The starting design is a 67-residue helical minibinder, and its target is a Fic family protein from Bacillaceae.

Target: MQEQINQLFEWYERNKDSLHPIALASHFHFRLVYIHPFADGNGRTARLVMNLILMQHGYPPAIIKAAPEHRLRYYGTLEKASIEGDIEPFVTLVADCVEESLQQYLQGLGIDKQGDDE

Starting design: MKELAKLLLSKYEKYMDSEATREAARAIKRFLAEGVSFEEVERVIREIYKDNPISASLILRMLRYFQ

Structure prediction before any mutation:
Amino acid sequence: MQEQINQLFEWYERNKDSLHPIALASHFHFRLVYIHPFADGNGRTARLVMNLILMQHGYPPAIIKAAPEHRLRYYGTLEKASIEGDIEPFVTLVADCVEESLQQYLQGLGIDKQGDDE
Amino acid sequence: MKELAKLLLSKYEKYMDSEATREAARAIKRFLAEGVSFEEVERVIREIYKDNPISASLILRMLRYFQ
């Protein structure tokens, strides 16, 4: 367990300057869940750490909504990454969630309304 | 960073359905936005996750990148 976590952070160090931050955070989340599949809280910890990575790189957090369709997409994309080796649907899900959070952040600052004044 | 961290962590805290995760988000906000020392946030995180030390270790290792 500890060696796999050390290897995860070695991977993080190797890739943090070459992967887009959203892809970096998504891959970290997936790798962490894959290492620790039996822990009941593993998804919660993985999401928290993923969002720390996003924030470190200047992005808002990806919020996975509780509604059934959002939860099904979340688990479905992680399952596809695990079974088929195709993580791109999960990366896209995280990107969509980040974009939604960014719009809400910009809305709080009043930036979205500037486009209407042009 | 402080305004973005406040917004994100306050929003994240609102959507957490686990008390441990809400407490962790609050402690992280104090570290990132309010100048609480890493030693203090480490103590709090390890207490929150005393029954799941792997989670505490993961969170704290990632927080070191903010120093």

The structures and outcomes described here are all computed, with each predicted complex judged at its interface, and none is measured.

The binder's fourth helix lays Leu58, Met62, Tyr65 and Phe66 across a largely hydrophobic target surface that includes Phe9, Tyr12 and Leu52. Its Ser55, Arg61 and Tyr65 add hydrogen bonds. The first helix rests against the target's Met55, Pro60, Ile63 and Tyr105, while Ile28 of the second meets the target's Leu48 and Leu52. This is the initial working design, and each step is compared with the working design of the moment.

The first step is L58I, in the fourth helix, where the binder's leucine packs against the target's Ile5, Phe9 and Leu32. The replacement is predicted to be tolerated, with no real gain or loss. Isoleucine reaches the same residues, so the patch seems to accept either branched hydrophobic shape. The working design keeps leucine.

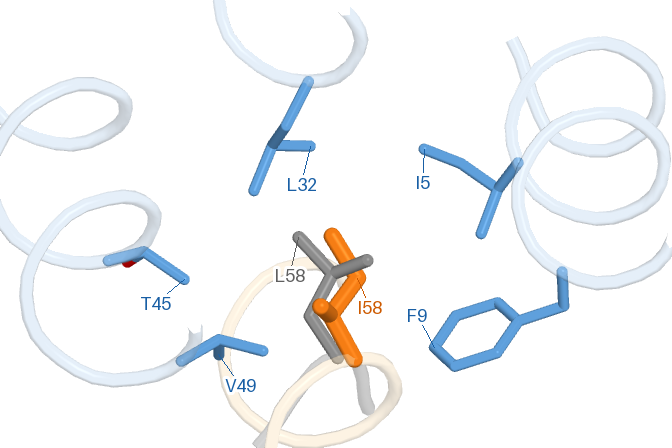
L58I beside target Ile5, Phe9 and Leu32, with the old side chain in gray, the new one in orange and the target's residues in blue. Throughout, dashed lines are the polar contacts of just the one model drawn; the text follows the consensus of the predictions, so the two can differ.

L58P puts proline in place of that same leucine. This is predicted to destabilize the complex severely, and no reliable binding arrangement emerges. Proline lacks a backbone amide hydrogen and restricts the chain's geometry, so it probably distorts the helix while also filling the patch poorly.

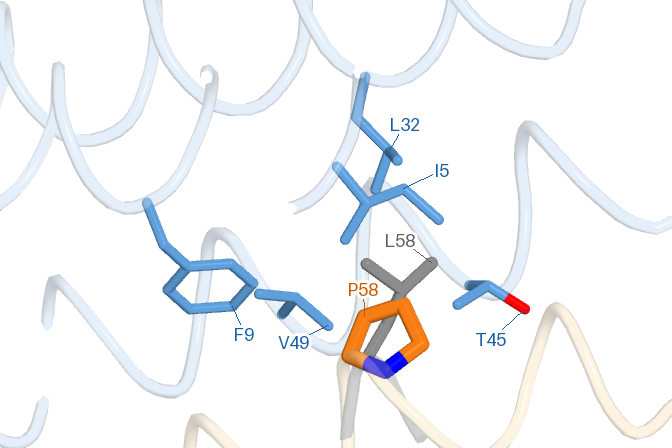
L58P laid onto the earlier pose, near target Ile5, Phe9 and Leu32.

L4Q moves to the binder's first helix, where Leu4 only grazes the target's Gly58. The variant ranks worse. Glutamine grazes Gly58 too, and contacts appear elsewhere, including a hydrogen bond from binder Lys11 to the backbone of target Gln104. These changes do not explain the decline, though a polar amide may suit this spot less than a hydrocarbon does.

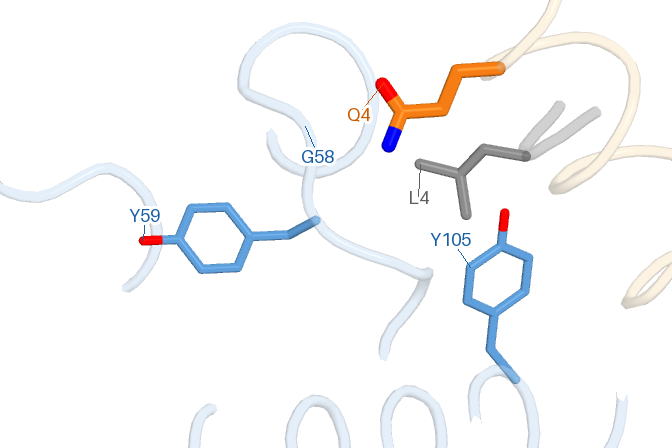
L4Q with target Gly58, Tyr59 and Tyr105.

In the loop after the first helix, D17N replaces an aspartate that lies at the edge of contact with the target's Arg44. The result is far inferior by the score, and the binder cannot be placed with confidence. Asparagine keeps the size but removes the negative charge, which may matter for attraction to Arg44 or for the loop's own shape.

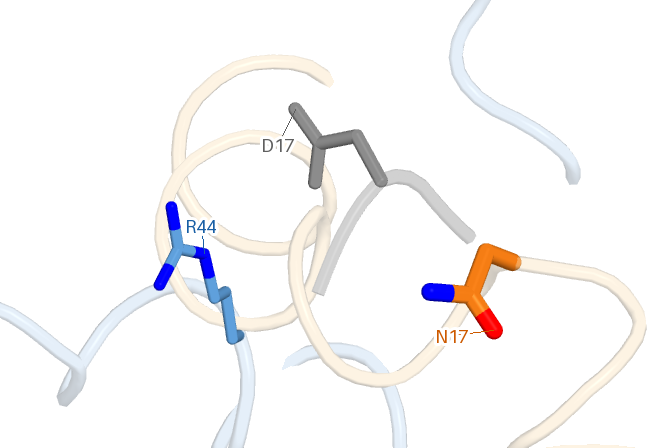
D17N overlaid on the earlier pose, next to target Arg44.

The next step combines L4F and A24L. Binder Leu4 skims the target's Gly58, and Ala24, in the second helix, skims its Leu48. Together the replacements are predicted to be very damaging. Phe4 now packs against target Pro60 and Tyr105, and Leu24 against Leu48. Binder Asp17 gains a salt bridge to Arg44, while binder Ser55 loses its packing on target Thr45. The extra bulk may disturb how the helices sit, but neither replacement can be blamed alone.

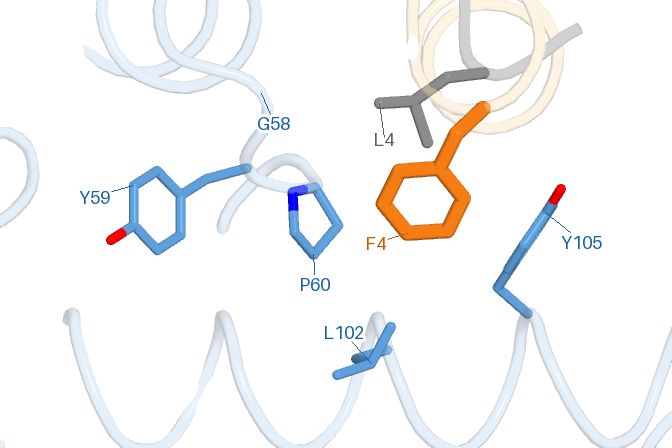
L4F among target Gly58, Pro60 and Tyr105.

A24Y enlarges only the binder's Ala24, with its faint contact to target Leu48. It ranks much worse and yields no trustworthy pose. A plausible reading, consistent with the previous step, is that there is little room here for a large side chain.

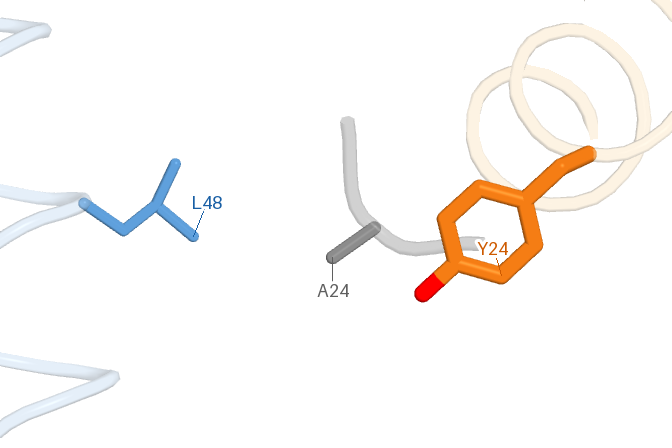
A24Y set onto the earlier pose, beside target Leu48.

Back in the fourth helix, R61N replaces an arginine that hydrogen-bonds to the target's Asn6 and packs against its Phe9. The prediction is a strongly destabilized complex. Asparagine still touches Phe9, but the hydrogen bond is gone and the binder shifts position. Arginine's long stem can lie along a ring while its tip reaches a polar partner, and asparagine is probably too short to do both.

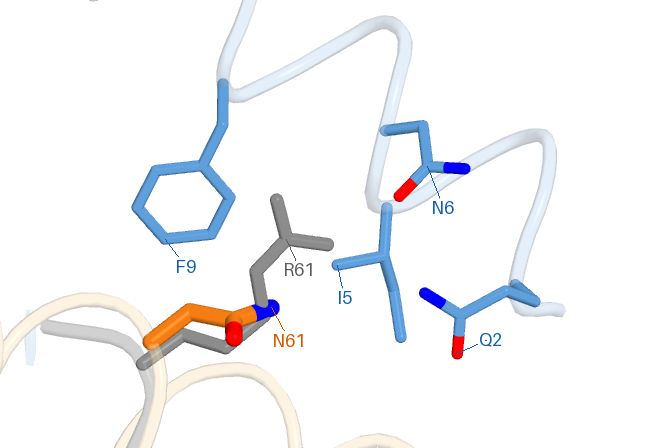
R61N with target Asn6 and Phe9.

I54E introduces a charge in the same helix, where binder Ile54 lightly brushes the target's Met1, Ile5 and His36. By the score, the variant is inferior. Glutamate packs against target Phe38, as binder Leu58 now does, and binder Ile59 meets target Thr45. The cost of partly burying a carboxylate among nonpolar groups may outweigh this added packing.

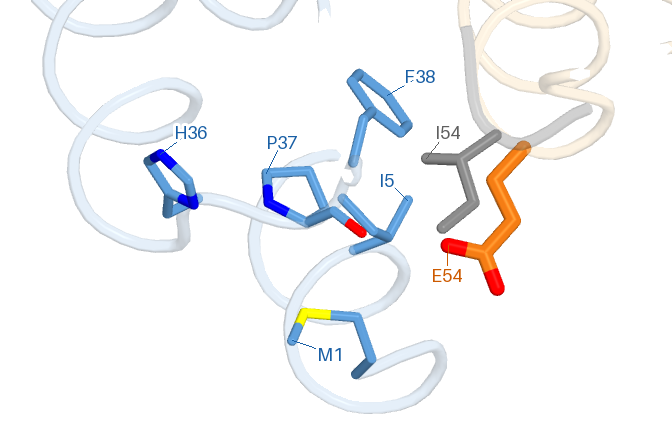
I54E near target Met1, Ile5, His36 and Phe38.

R61V returns to the binder arginine that spans target Asn6 and Phe9. Valine is predicted to be highly damaging, and the complex has no dependable pose. Its short side chain cannot form a hydrogen bond and is poorly suited to a helix. As with asparagine, the loss of a long polar reach is a likely cause.

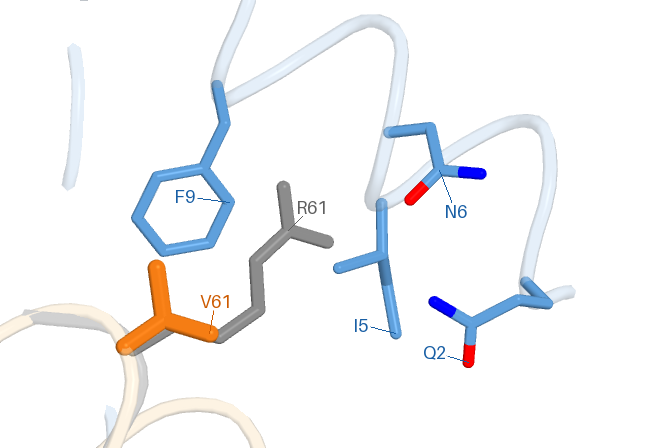
R61V superimposed on the earlier pose, with target Asn6 and Phe9.

Y65K changes a well-connected residue in the fourth helix. Binder Tyr65 packs against the target's Phe9, Tyr12, Glu13 and Lys16, hydrogen-bonds to Glu13, and shares a backbone hydrogen bond with target Gln56. The variant ranks far worse. Lysine retains Phe9 and Tyr12 and forms a salt bridge with Glu13, but loses Lys16 and Gln56. A flexible charged chain apparently cannot stand in for the broad aromatic ring.

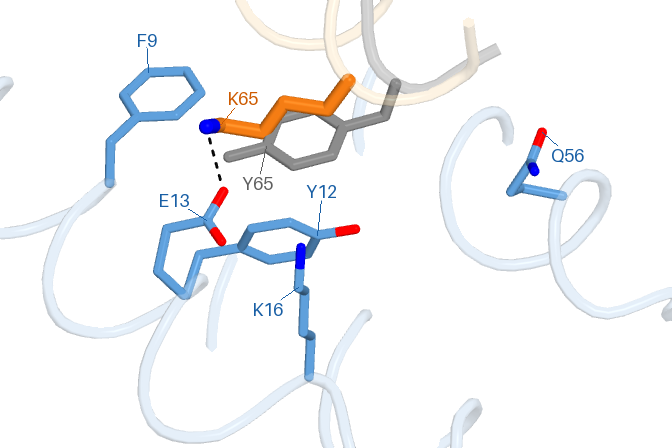
Y65K with target Phe9, Tyr12, Glu13 and Lys16.

In the binder's second helix, T21D replaces a threonine that just reaches the target's Arg44. This is predicted to destabilize the complex, even though aspartate forms a salt bridge with that arginine. Exposed ion pairs often gain little because both partners must shed water, and aspartate may also fit this part of the helix less well.

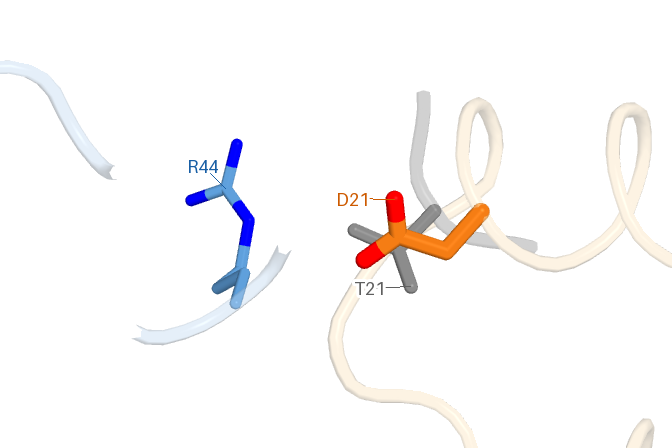
T21D beside target Arg44.

T21V and F66M come together in the following step. Binder Thr21 has its marginal contact with Arg44, while Phe66, near the end of the fourth helix, packs against target Leu52 and Gln56. The pair is markedly inferior by the score, and its placement on the target is uncertain. Losing either the hydroxyl or the rigid ring could be responsible, and this step cannot separate them.

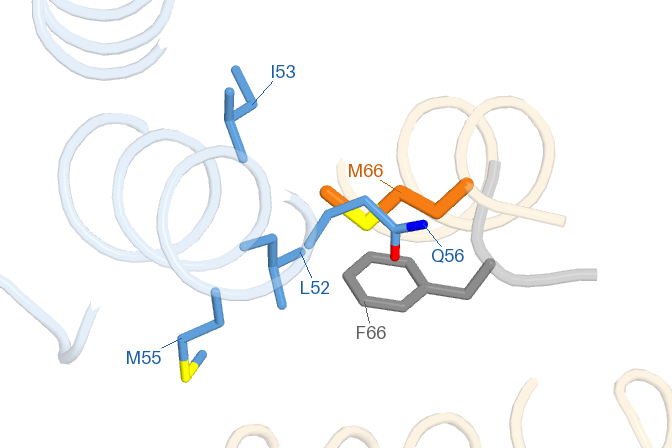
F66M with target Leu52, Met55 and Gln56.

F66T alters only the binder's phenylalanine, removing the ring from target Leu52 and Gln56. A large destabilization is predicted, again without a credible pose. Small, polar threonine probably leaves this surface uncovered. The ring therefore looks important in itself, which fits the previous step without clearing Val21.

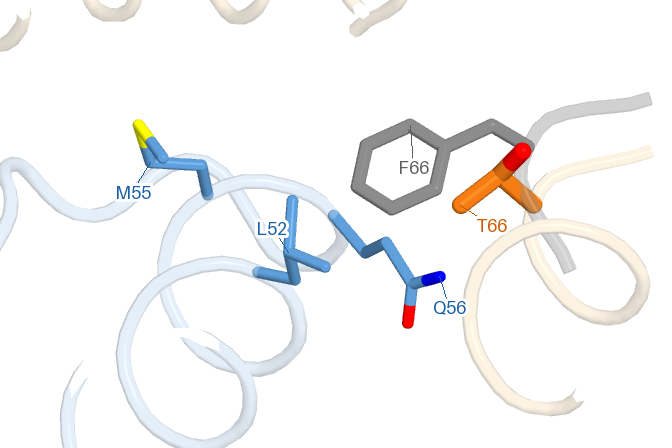
F66T with target Leu52, Met55 and Gln56.

Y65L puts leucine in place of the binder tyrosine that lies against target Phe9, Tyr12, Glu13 and Lys16. It ranks worse, though the drop is smaller than with lysine. Leucine keeps the packing on Phe9, Tyr12 and Glu13, but loses Lys16 and the hydrogen bonds to Glu13 and Gln56. Binder Met62 also slips off target Leu52. Hydrophobic bulk seems to do part of tyrosine's job, with the ring and hydroxyl supplying the rest.

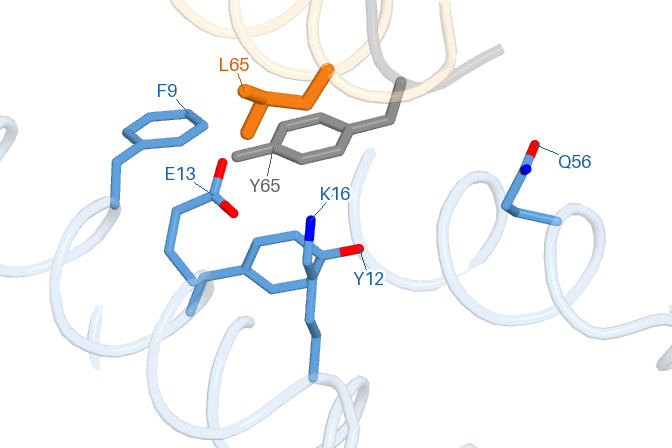
Y65L against target Phe9, Tyr12, Glu13 and Lys16.

M16E and S55A are made together. Binder Met16, in the loop after the first helix, has no consistent target contact, while Ser55, in the fourth helix, packs against and hydrogen-bonds to target Thr45. The combination is predicted to stabilize the complex and becomes the working design. Glu16 forms a salt bridge with target Arg47, and Ala55 packs against target Phe38. The binder's Met1 and Leu4 also meet target Met55, and its Leu7 meets Pro61. Charge pairing and a helix-favoring alanine could each contribute, so the credit stays with the pair.

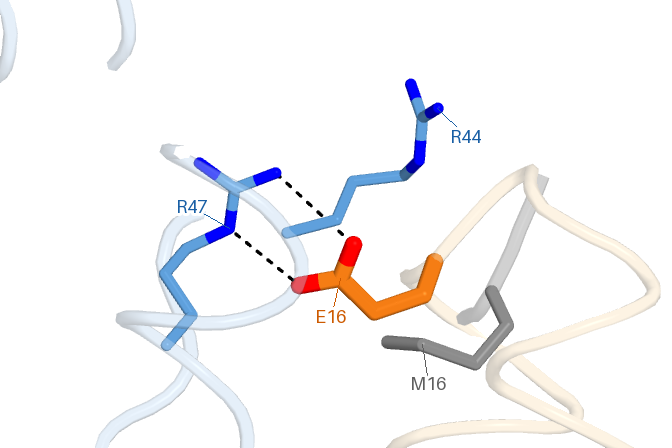
M16E with target Arg44 and Arg47.

E16A removes the binder's new glutamate, the partner of target Arg47, and leaves Ala55 in place. The replacement is predicted to be damaging. Alanine makes no lasting target contact, and the first helix's contacts rearrange, with binder Met1 and Leu4 leaving target Met55. Glutamate thus appears useful in its own right, perhaps through its charge, and it stays.

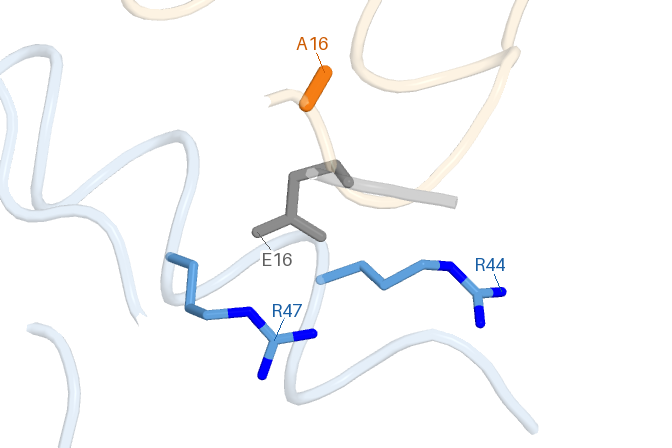
E16A near target Arg44 and Arg47.

L4A shortens binder Leu4, which in the working design packs against target Met55 and Gly58. The variant is inferior by the score. Alanine touches target Tyr105 instead, and the binder's Met1 and Leu32 both lose contact with Met55. Taken with the glutamine result, this suggests that the position needs some hydrophobic bulk.

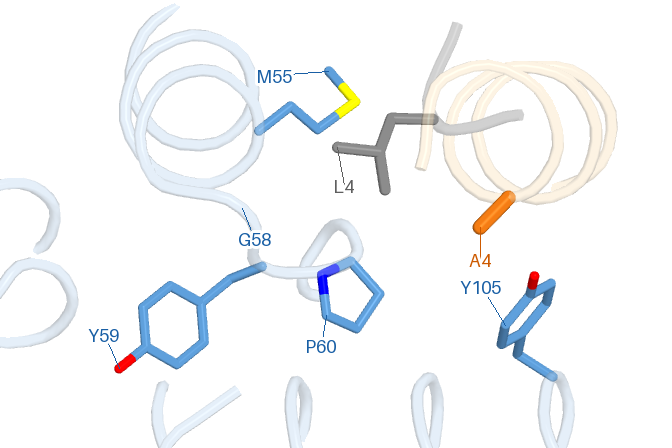
L4A with target Met55, Gly58 and Tyr105.

F31Y adds a hydroxyl to binder Phe31, a second-helix residue with no persistent target contact. It is predicted to be advantageous and is carried forward. Tyrosine makes no regular contact either, but the first helix settles differently. Binder Leu8 gains target Pro61, binder Tyr12 gains Ile63, and binder Tyr15 gains Lys65. Meanwhile, binder Lys11 leaves Pro61, binder Tyr12 loses a hydrogen bond to the backbone of target Leu48, and the Glu16 salt bridge to Arg47 disappears. The effect is probably indirect, through the binder's own packing, and the contacts alone do not account for it.

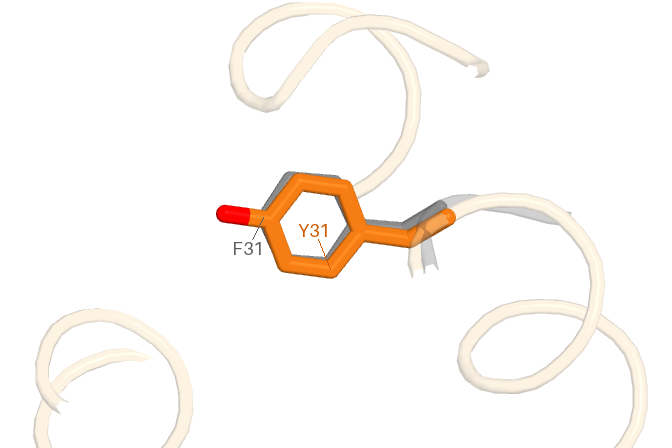
F31Y, with no target residue close enough to be drawn.

The best design overall carries M16E, F31Y and S55A. It ranks far better than the starting design, and its interface is predicted with confidence.

Final design: MKELAKLLLSKYEKYEDSEATREAARAIKRYLAEGVSFEEVERVIREIYKDNPIAASLILRMLRYFQ

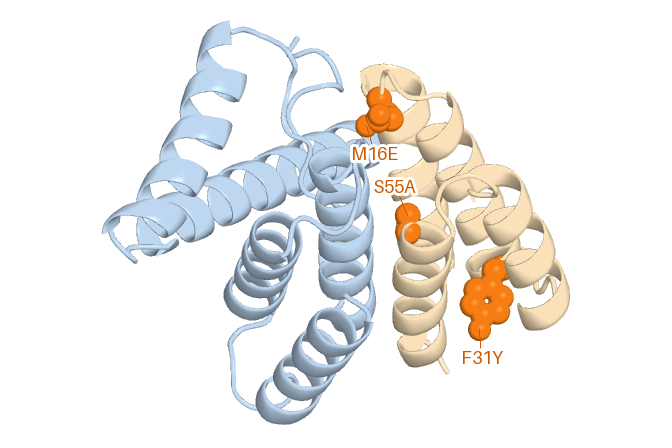
The whole final complex, with the target in pale blue, the binder in pale orange and the side chains that differ from the start as orange spheres.

For this target, the predictions favor an interface anchored by the binder's fourth helix. Position 58 suits leucine or isoleucine against target Ile5, Phe9 and Leu32. Position 61 favors arginine, long enough to lie on Phe9 and reach Asn6. Position 65 favors tyrosine, which combines broad packing with a hydrogen bond to target Glu13, and position 66 favors phenylalanine over target Leu52 and Gln56. Binder Met62 sits at the center of this hydrophobic surface, although no step tests an alternative.

Around that anchor, the predictions favor binder Leu4 near target Met55, hydrophobic Ile54 and small Ala55 beside target Phe38, and a small residue at position 24. The evidence for Ala55 comes only from a paired replacement. They also favor Thr21, Tyr31 and acidic residues at binder positions 16 and 17, near the target's Arg44 and Arg47, though the final model does not retain the Glu16 salt bridge.

The changes to avoid are proline within the anchoring helix, shorter side chains at position 61, loss of the aromatic rings at 65 and 66, bulk at 24 and a negative charge at 54. A new salt bridge is not enough reason to keep a replacement, since those at positions 21 and 65 both accompany poorer predictions.